# Designing a Helical Binder Against a Cofactor Biosynthesis Domain

The target is the dinitrogenase iron-molybdenum cofactor biosynthesis domain-containing protein from Planctomycetota.

Target sequence: MKVAISVWQNKISSVFDFADKLLLIDLENGIEKSRKEITLTEQSGPERAARLRRLGVHVLICGAISRALAEMLTSSGIQVLSFLAGSTEQILAAYKTGNLSLPQYALPNVWVGAPRGFRRRRARRGRRR

Starting binder sequence: NHVSEAELQRIYDQYKPRFAAAMRAGDNPRIGALLVEIFPQVSDEQQIDKVDMFVDLRDELRQ

Predicted structure:
Amino acid sequence: MKVAISVWQNKISSVFDFADKLLLIDLENGIEKSRKEITLTEQSGPERAARLRRLGVHVLICGAISRALAEMLTSSGIQVLSFLAGSTEQILAAYKTGNLSLPQYALPNVWVGAPRGFRRRRARRGRRR
Amino acid sequence: NHVSEAELQRIYDQYKPRFAAAMRAGDNPRIGALLVEIFPQVSDEQQIDKVDMFVDLRDELRQ
């Protein structure tokens, strides 16, 4: 499984639409097999979505993200875990243990409801919560 | 947390020149930091609206 984390100076970058770097991590059964940092040169949402698809990304972990870019990614089958903040390694460890929904990983003053947007695709959920 | 439309416009007017300058400089980390300064001043839905708005501004300036 390939996980992409938008990063800047060892932390999750604040807004994915304006991120310059991705950390790509190959995980197998929760074990990191390899990692590589790449530079995102694509500046538009559609170009970024196409790049992540070509990279074979299954999960994106990032800060804030525009609605259009998030939809393009989720429509491509990429899970988007967004509105997160913290050190790259703390976030990765929390991802591996299923703890990213904890408030300490949310962007400052963002209500924790954003992490609950961890859906893989639009479901046939007609129910409101 | 949901602020009025007048307050939203005031926040936008305050930040727009700084966004434009950072965009002209190609300073993506600065653009992100400016958006995060806005986040506690608005509701969660409004935070996403502001991200959308400044992405649109960037795309217009690239023309």

Every structure and every outcome below was computed, and no binding was measured in the laboratory.

## Helix 2 over F18, and the start of helix 3

The first variant carried two replacements: I to V at position 31 and D to A at position 44. In the starting binder, I31 sat on helix 2 against the target's F18. D44, on helix 3, hydrogen-bonded to the backbone of the target's W111. The variant was a better predicted binder, and both replacements entered the template. V31 still rested against F18, while A44 only grazed the target's V110 and R116. The binder's M23, on helix 1, now reached F18 as well. The bond from D44 was apparently dispensable in the model, though the pair was tested together and neither replacement can be credited alone.

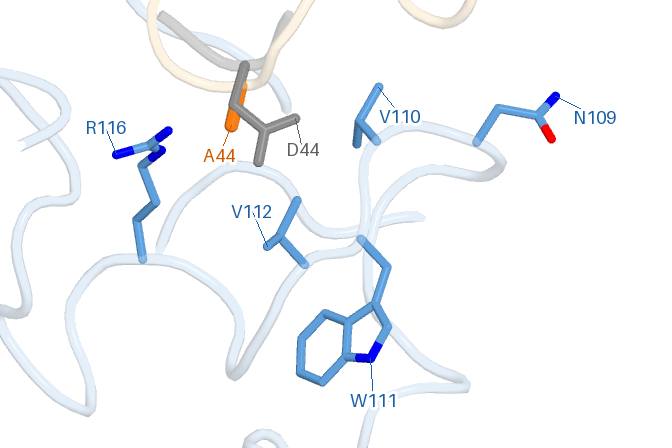
Close-up of D to A at position 44, with the target's N109, V110, W111, V112 and R116; the old side chain is gray, the new one orange and the target's residues blue. In every panel, a dashed line is a polar contact in that particular model; the description keeps to bonds found in a majority of the models.

The next variant changed L to I at position 35, one turn further along helix 2. L35 had been lying against the target's V15 and F18. Predicted affinity rose, and I35 joined the template. The new side chain met the same two target residues. Around it, the binder's F19 gained contact with F18, and its V36 with S14 and L107. Leucine and isoleucine are equally greasy and differ only in shape, so the gain probably came from a slightly different fit, not from new chemistry.

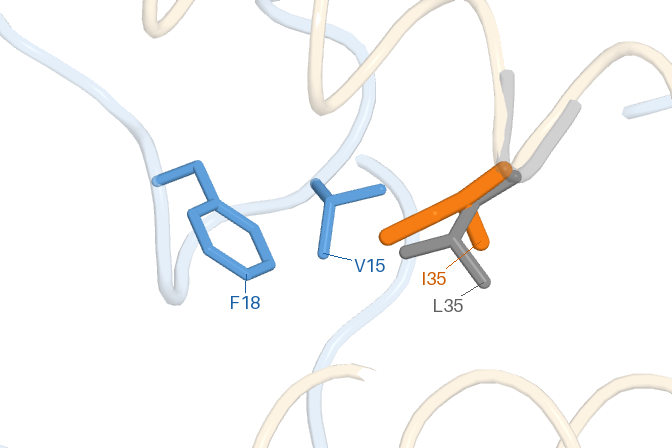
Close-up of L to I at position 35, with the target's V15 and F18.

## Helix 3 and the target's arginine R67

Two acids were then introduced on helix 3: D to E at position 52 and R to E at position 62. D52 had been bound closely to the target's R67, with a salt bridge, a hydrogen bond to its backbone and direct packing. R62 had hydrogen-bonded to the target's Q43, through both its side chain and its backbone, and lain against it. This variant was a far poorer predicted binder, so the template stayed as it was. E52 kept the hydrogen bond to the backbone of R67 but lost the salt bridge, and E62 made only slight contact with Q43. The lost charge pairing at R67 is a plausible cause, but the change at position 62 came with it and may share the blame.

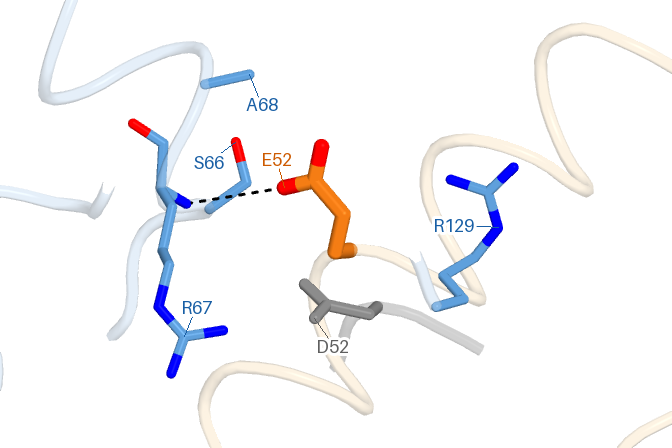
Close-up of D to E at position 52, with the target's S66, R67, A68 and R129.

## Helix 2 along the loop from S13 to F18

Attention returned to helix 2, with P to L at position 29 and F to Y at position 39. P29 had rested on the target's W8, and F39 had nestled among the target's A64, F83 and L107. Predicted affinity fell steeply, and neither replacement was kept. The modelling gave no binding arrangement that could be trusted, so there are no new contacts to interpret. Tyrosine does bring a polar hydroxyl to a greasy site, which may have hurt, but the leucine at position 29 could equally be responsible.

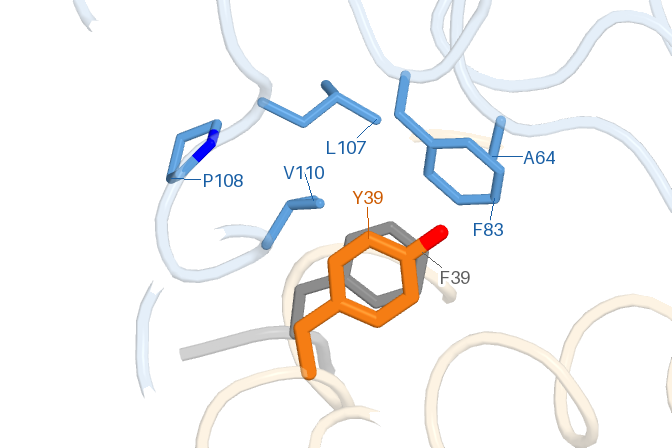
Close-up of F to Y at position 39, with the target's A64, F83, L107, P108 and V110.

G32 faced the same loop but, having no side chain, only brushed the target's S14 and V15. A single replacement, G to Q at position 32, put a long polar side chain there. It made a better predicted binder and was carried forward. Q32 hydrogen-bonded to the side chains of S13 and S14 and to the backbone of S14, V15 and F18, and it also lay against V15 and F18. Some neighboring contacts were given up: the binder's V36 no longer met S14 or L107, and F39 no longer met F83. The likely reason for the gain is that an amide can satisfy polar groups that glycine leaves unpaired.

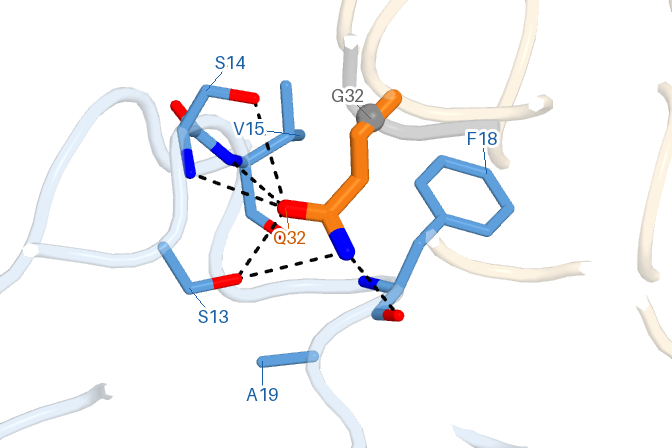
Close-up of G to Q at position 32, with the target's S13, S14, V15, F18 and A19.

The next variant trimmed one side chain and reshaped another: V to A at position 31 and I to L at position 35. V31 had been touching the target's F18, and I35 its V15 and F18. The second replacement restored the residue of the starting binder. Predicted affinity rose again, and both entered the template. A31 and L35 kept the contacts of their predecessors, F39 gained V15, and Q32 lost its bond to the side chain of S14. Leucine had earlier been the poorer choice at position 35, so either the smaller alanine brought the benefit or the preference at 35 depends on its surroundings. The contacts do not settle which.

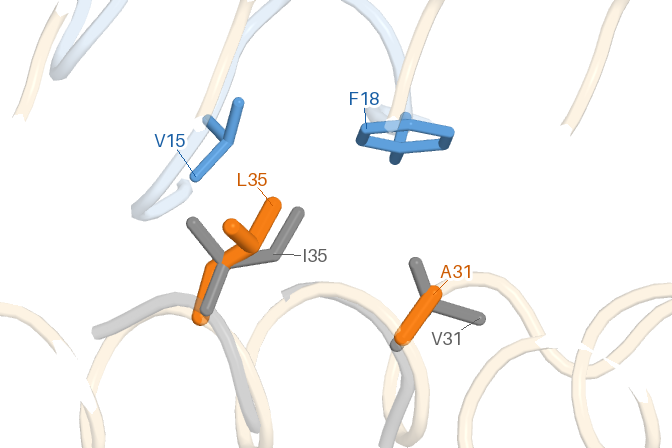
Close-up of I to L at position 35 and V to A at position 31, with the target's V15 and F18.

Tyrosine was then tried again at position 39, this time with R to K at position 58 on helix 3. F39 now lay against the target's V15 and A64. R58 hydrogen-bonded to the backbone of D17 and Q43 and rested on F18, although its positive charge sat close to that of the target's R48. The variant was expected to hurt binding badly, and the template was left unchanged. Y39 merely skimmed V15, A64 and N109. K58 retained the backbone bonds and the contact with F18, and added a hydrogen bond to Q43. The weakened contact at position 39 therefore looks the likelier cause, perhaps because of tyrosine's polar hydroxyl, but the two replacements were not separated.

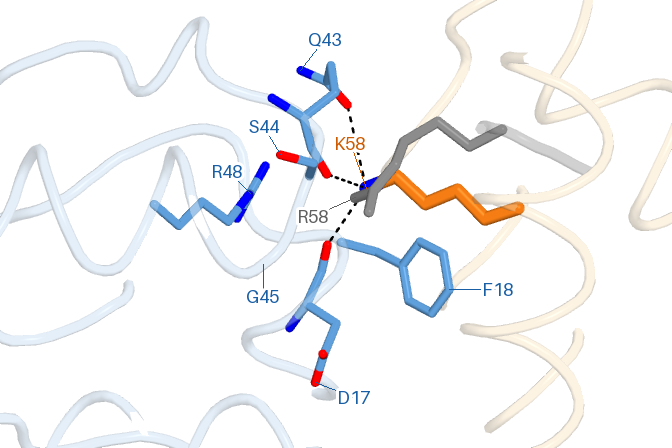
Close-up of R to K at position 58, with the target's D17, F18, Q43, S44, G45 and R48.

## The outer edge of the interface

Two positively charged residues on helix 3 came next, with K to M at position 50 and R to A at position 62. K50 had no lasting contact with the target, and R62 touched only the fringes of Q43, S44 and E47. The result was a better predicted binder, and both replacements were kept. Neither M50 nor A62 made a lasting contact with the target, so the contacts do not explain the improvement. They do suggest that the positive charges at these two positions were not needed.

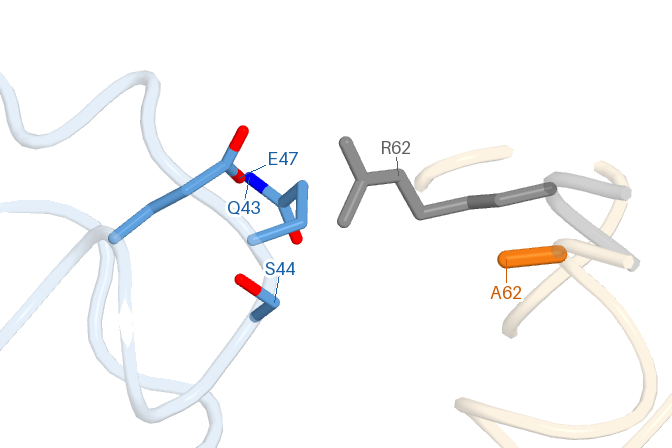
Close-up of R to A at position 62, with the target's Q43, S44 and E47.

The following variant combined N to Y at position 28 with A to E at position 44. N28, on helix 2, had hydrogen-bonded to the target's D20 and Q43 and lain against F18 and D20, while A44 had no lasting contact. Predicted affinity fell, and the template was retained. Y28 just touched F18 and Q43, and both hydrogen bonds were gone. E44 lay against V110, F39 exchanged V15 for L107, and A31 lost F18. A bulky aromatic ring is a poor stand-in for a small amide bonded to polar neighbors, which may account for the fall, though E44 was changed at the same time.

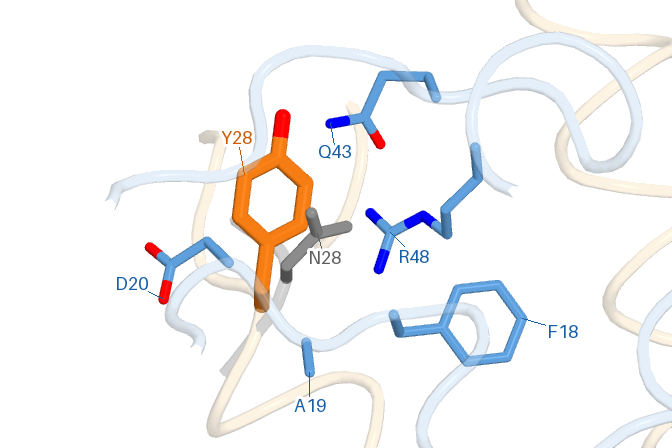
Close-up of N to Y at position 28, with the target's F18, A19, D20, Q43 and R48.

Q32, by now bonded to the side chain of S13 and to the backbone of S14, V15 and F18, was replaced on its own: Q to K at position 32. Predicted affinity was essentially unchanged, and glutamine stayed. K32 kept the bond to S13 and the contact with F18 but lost the backbone bonds, while the binder's Q47 gained one to the backbone of P108. Lysine is also long and polar, which may be why so little changed.

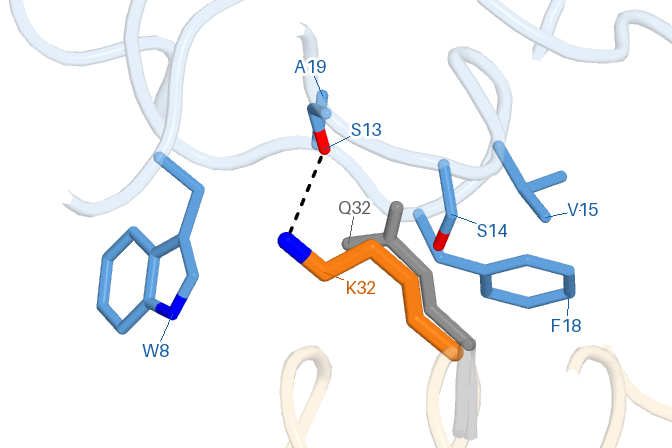
Close-up of Q to K at position 32, with the target's W8, S13, S14, V15, F18 and A19.

Would a large aromatic ring find a use at the end of helix 2? P40 had scarcely met the target's N109, and the variant placed P to Y at position 40. The model saw no real difference, and proline was retained. Y40 did settle against P108, but A31 lost its contact with F18. One gain may simply have offset the other.

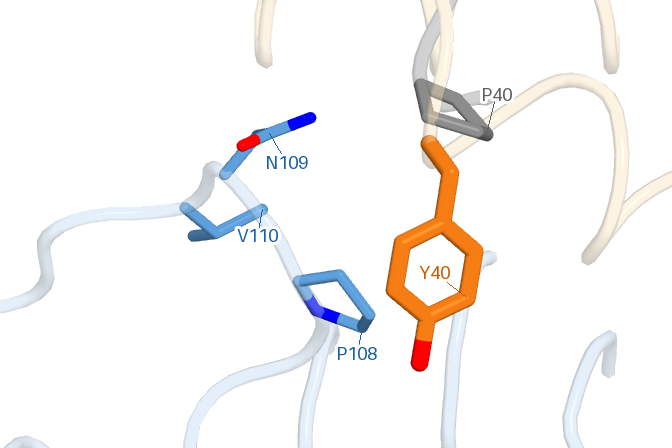
Close-up of P to Y at position 40, with the target's P108, N109 and V110.

## Between helices 2 and 3

Two hydrophobic residues facing the target were exchanged for other hydrophobic ones: F to M at position 39 and V to I at position 55. F39 had rested on the target's V15 and A64, and V55, on helix 3, on its D17 and F18. This was a far poorer predicted binder, and the template did not change. I55 held the same contacts as V55, but M39 had only light contact with S14, V15, A64 and N109. The whole binder also moved on the target, and N28, Q32 and V51 each lost a contact. Methionine is greasy but lacks an aromatic ring, which may matter at position 39, although the slightly larger isoleucine cannot be cleared.

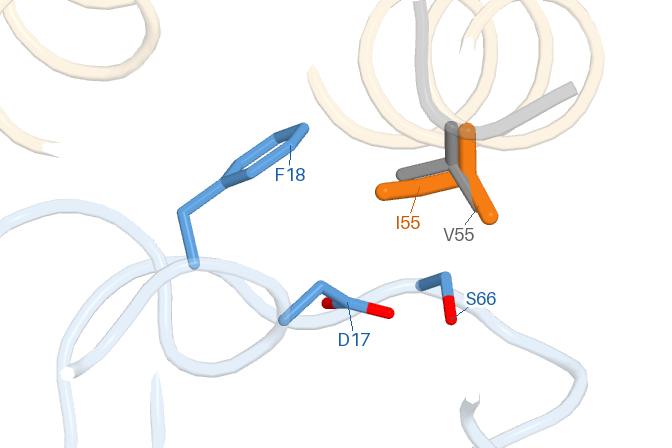
Close-up of V to I at position 55, with the target's D17, F18 and S66.

At the edge of helix 3, Q47 had made slight contact with the target's P108 and N109. The variant tested Q to H at position 47. Predicted affinity held steady, and glutamine stayed in the template. H47 lay more fully against N109 and V110, yet this brought no visible benefit, and the contacts do not say why.

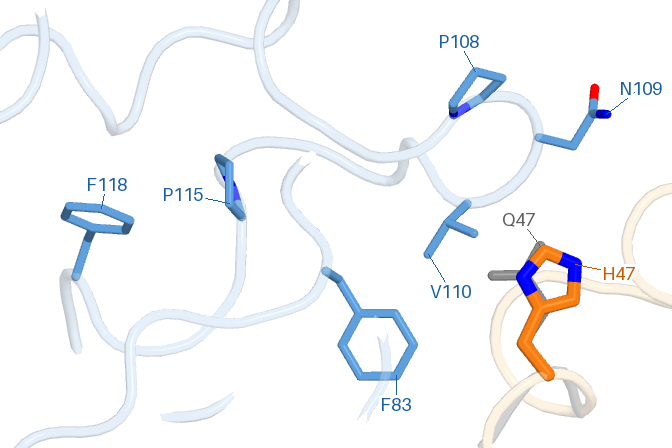
Close-up of Q to H at position 47, with the target's F83, P108, N109, V110, P115 and F118.

M to I at position 23 was paired with D to E at position 49. M23 had lain against the target's F18 from helix 1, and D49 had formed a salt bridge with R67 from helix 3. The variant came out level with the template, which was kept. I23 still met F18, while E49 turned to a salt bridge with the target's R122, and A31 lost F18. Each replacement kept its chemical character, greasy for greasy and acid for acid, which probably explains the even result.

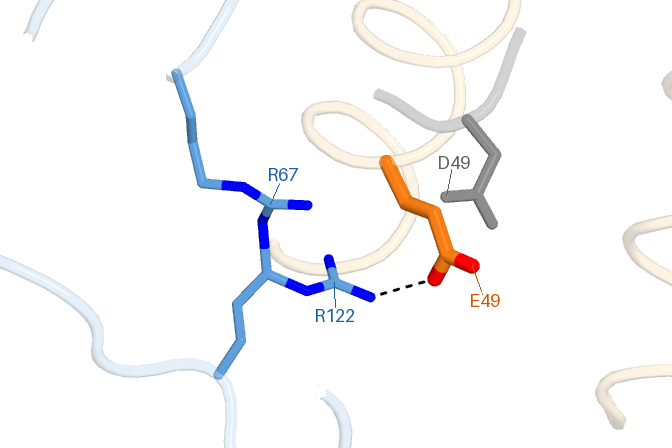
Close-up of D to E at position 49, with the target's R67 and R122.

Two polar contacts were then shortened or altered together, by Q to S at position 32 and R to H at position 58. Q32 still bonded to S13 and to the backbone of S14, V15 and F18, and R58 to the backbone of D17 and Q43. The variant was a poorer predicted binder and was not adopted. S32 kept only a contact with V15, and H58 rested on F18 and Q43 without its hydrogen bonds. F39 and V51 also lost V15. Serine is probably too short to do glutamine's work, but the lost bonds at position 58 may have contributed as much.

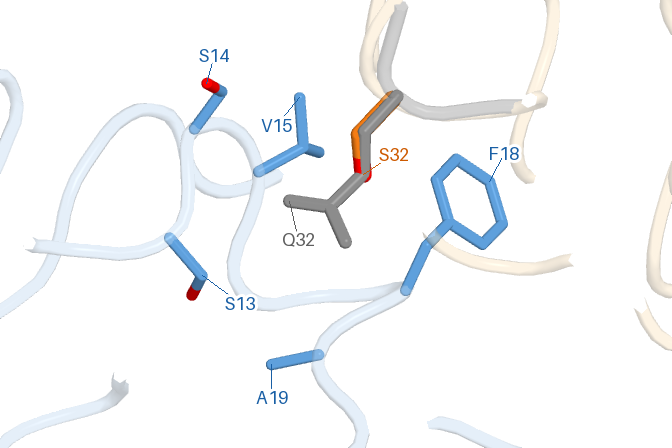
Close-up of Q to S at position 32, with the target's S13, S14, V15, F18 and A19.

A pair of acids was placed at the start of helix 2, with N to D at position 28 and P to D at position 29. N28 had bonded to the target's D20 and Q43, and P29 had lain against W8. Predicted affinity dropped, and the template was again unchanged. The binder took up a shifted position in which D28 bonded to S14 and lay against W8, S13 and S14, while D29 formed a salt bridge with K11. A negative charge at position 28 would be unwelcome near the target's acidic D20, which may be why the original arrangement was lost, but the pair cannot be divided.

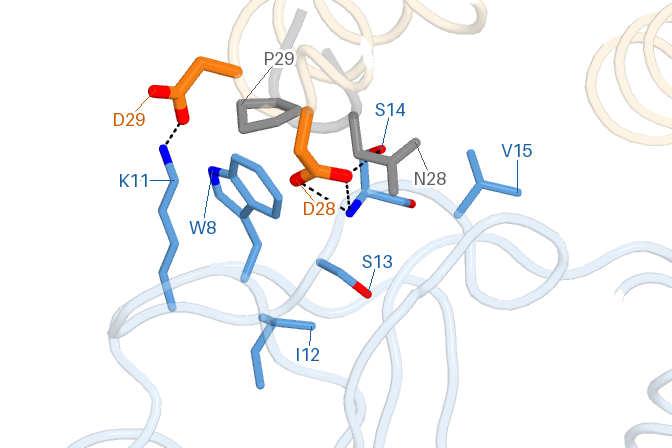
Close-up of N to D at position 28 and P to D at position 29, with the old binder laid onto the new pose and the target's W8, K11, I12, S13, S14 and V15.

## The finished interface

The template standing at the end was the best design overall, and a far better predicted binder than the starting one. It differs by A31, Q32, A44, M50 and A62; position 35 is leucine, as at the start.

Final binder sequence: NHVSEAELQRIYDQYKPRFAAAMRAGDNPRAQALLVEIFPQVSAEQQIDMVDMFVDLRDELAQ

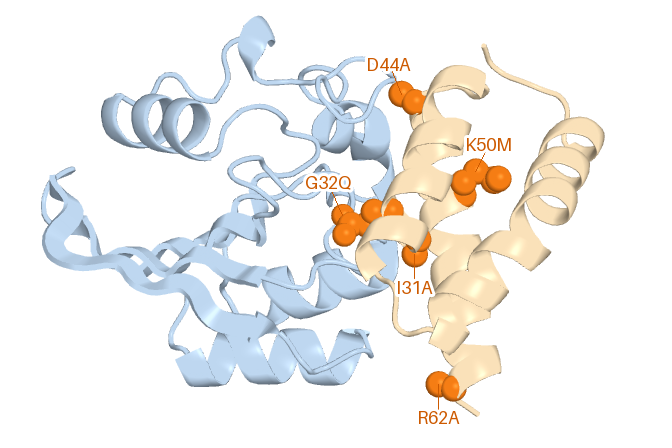
The whole final complex, with the target pale blue, the binder pale orange and the side chains that differ from the start as orange spheres.

## What this target wants from a binder

The predictions favor a greasy surface around the target's F18. In the final model F19, M23, A31, L35 and V55 of the binder all meet it. Small or medium hydrophobic side chains served there, and position 31 tolerated trimming from isoleucine to alanine. Position 35 accepted both leucine and isoleucine, with no fixed preference.

Position 39 appears to call for phenylalanine. Tyrosine twice and methionine once each accompanied a large predicted loss, though always alongside another replacement. Position 32 favors a long polar side chain that can reach the loop from S13 to F18: glutamine clearly improved on glycine, lysine matched it, and serine did worse in a paired test.

At position 28, asparagine is the safest choice, since tyrosine and aspartate both appeared in poorer variants. P29 is likewise best left alone, with the same doubt. On helix 3, an acid is favored opposite the target's R67. Aspartate looks preferable at position 52, whereas position 49 seemed to accept either acid. Arginine at position 58 supplies backbone hydrogen bonds that lysine can also make and histidine did not.

At the edge, contact alone promised little: larger side chains at positions 40 and 47 touched more of the target without a predicted gain. The predictions advise against acids at positions 44 and 62, and against spending positive charge at 50 and 62, though all of these were judged in pairs.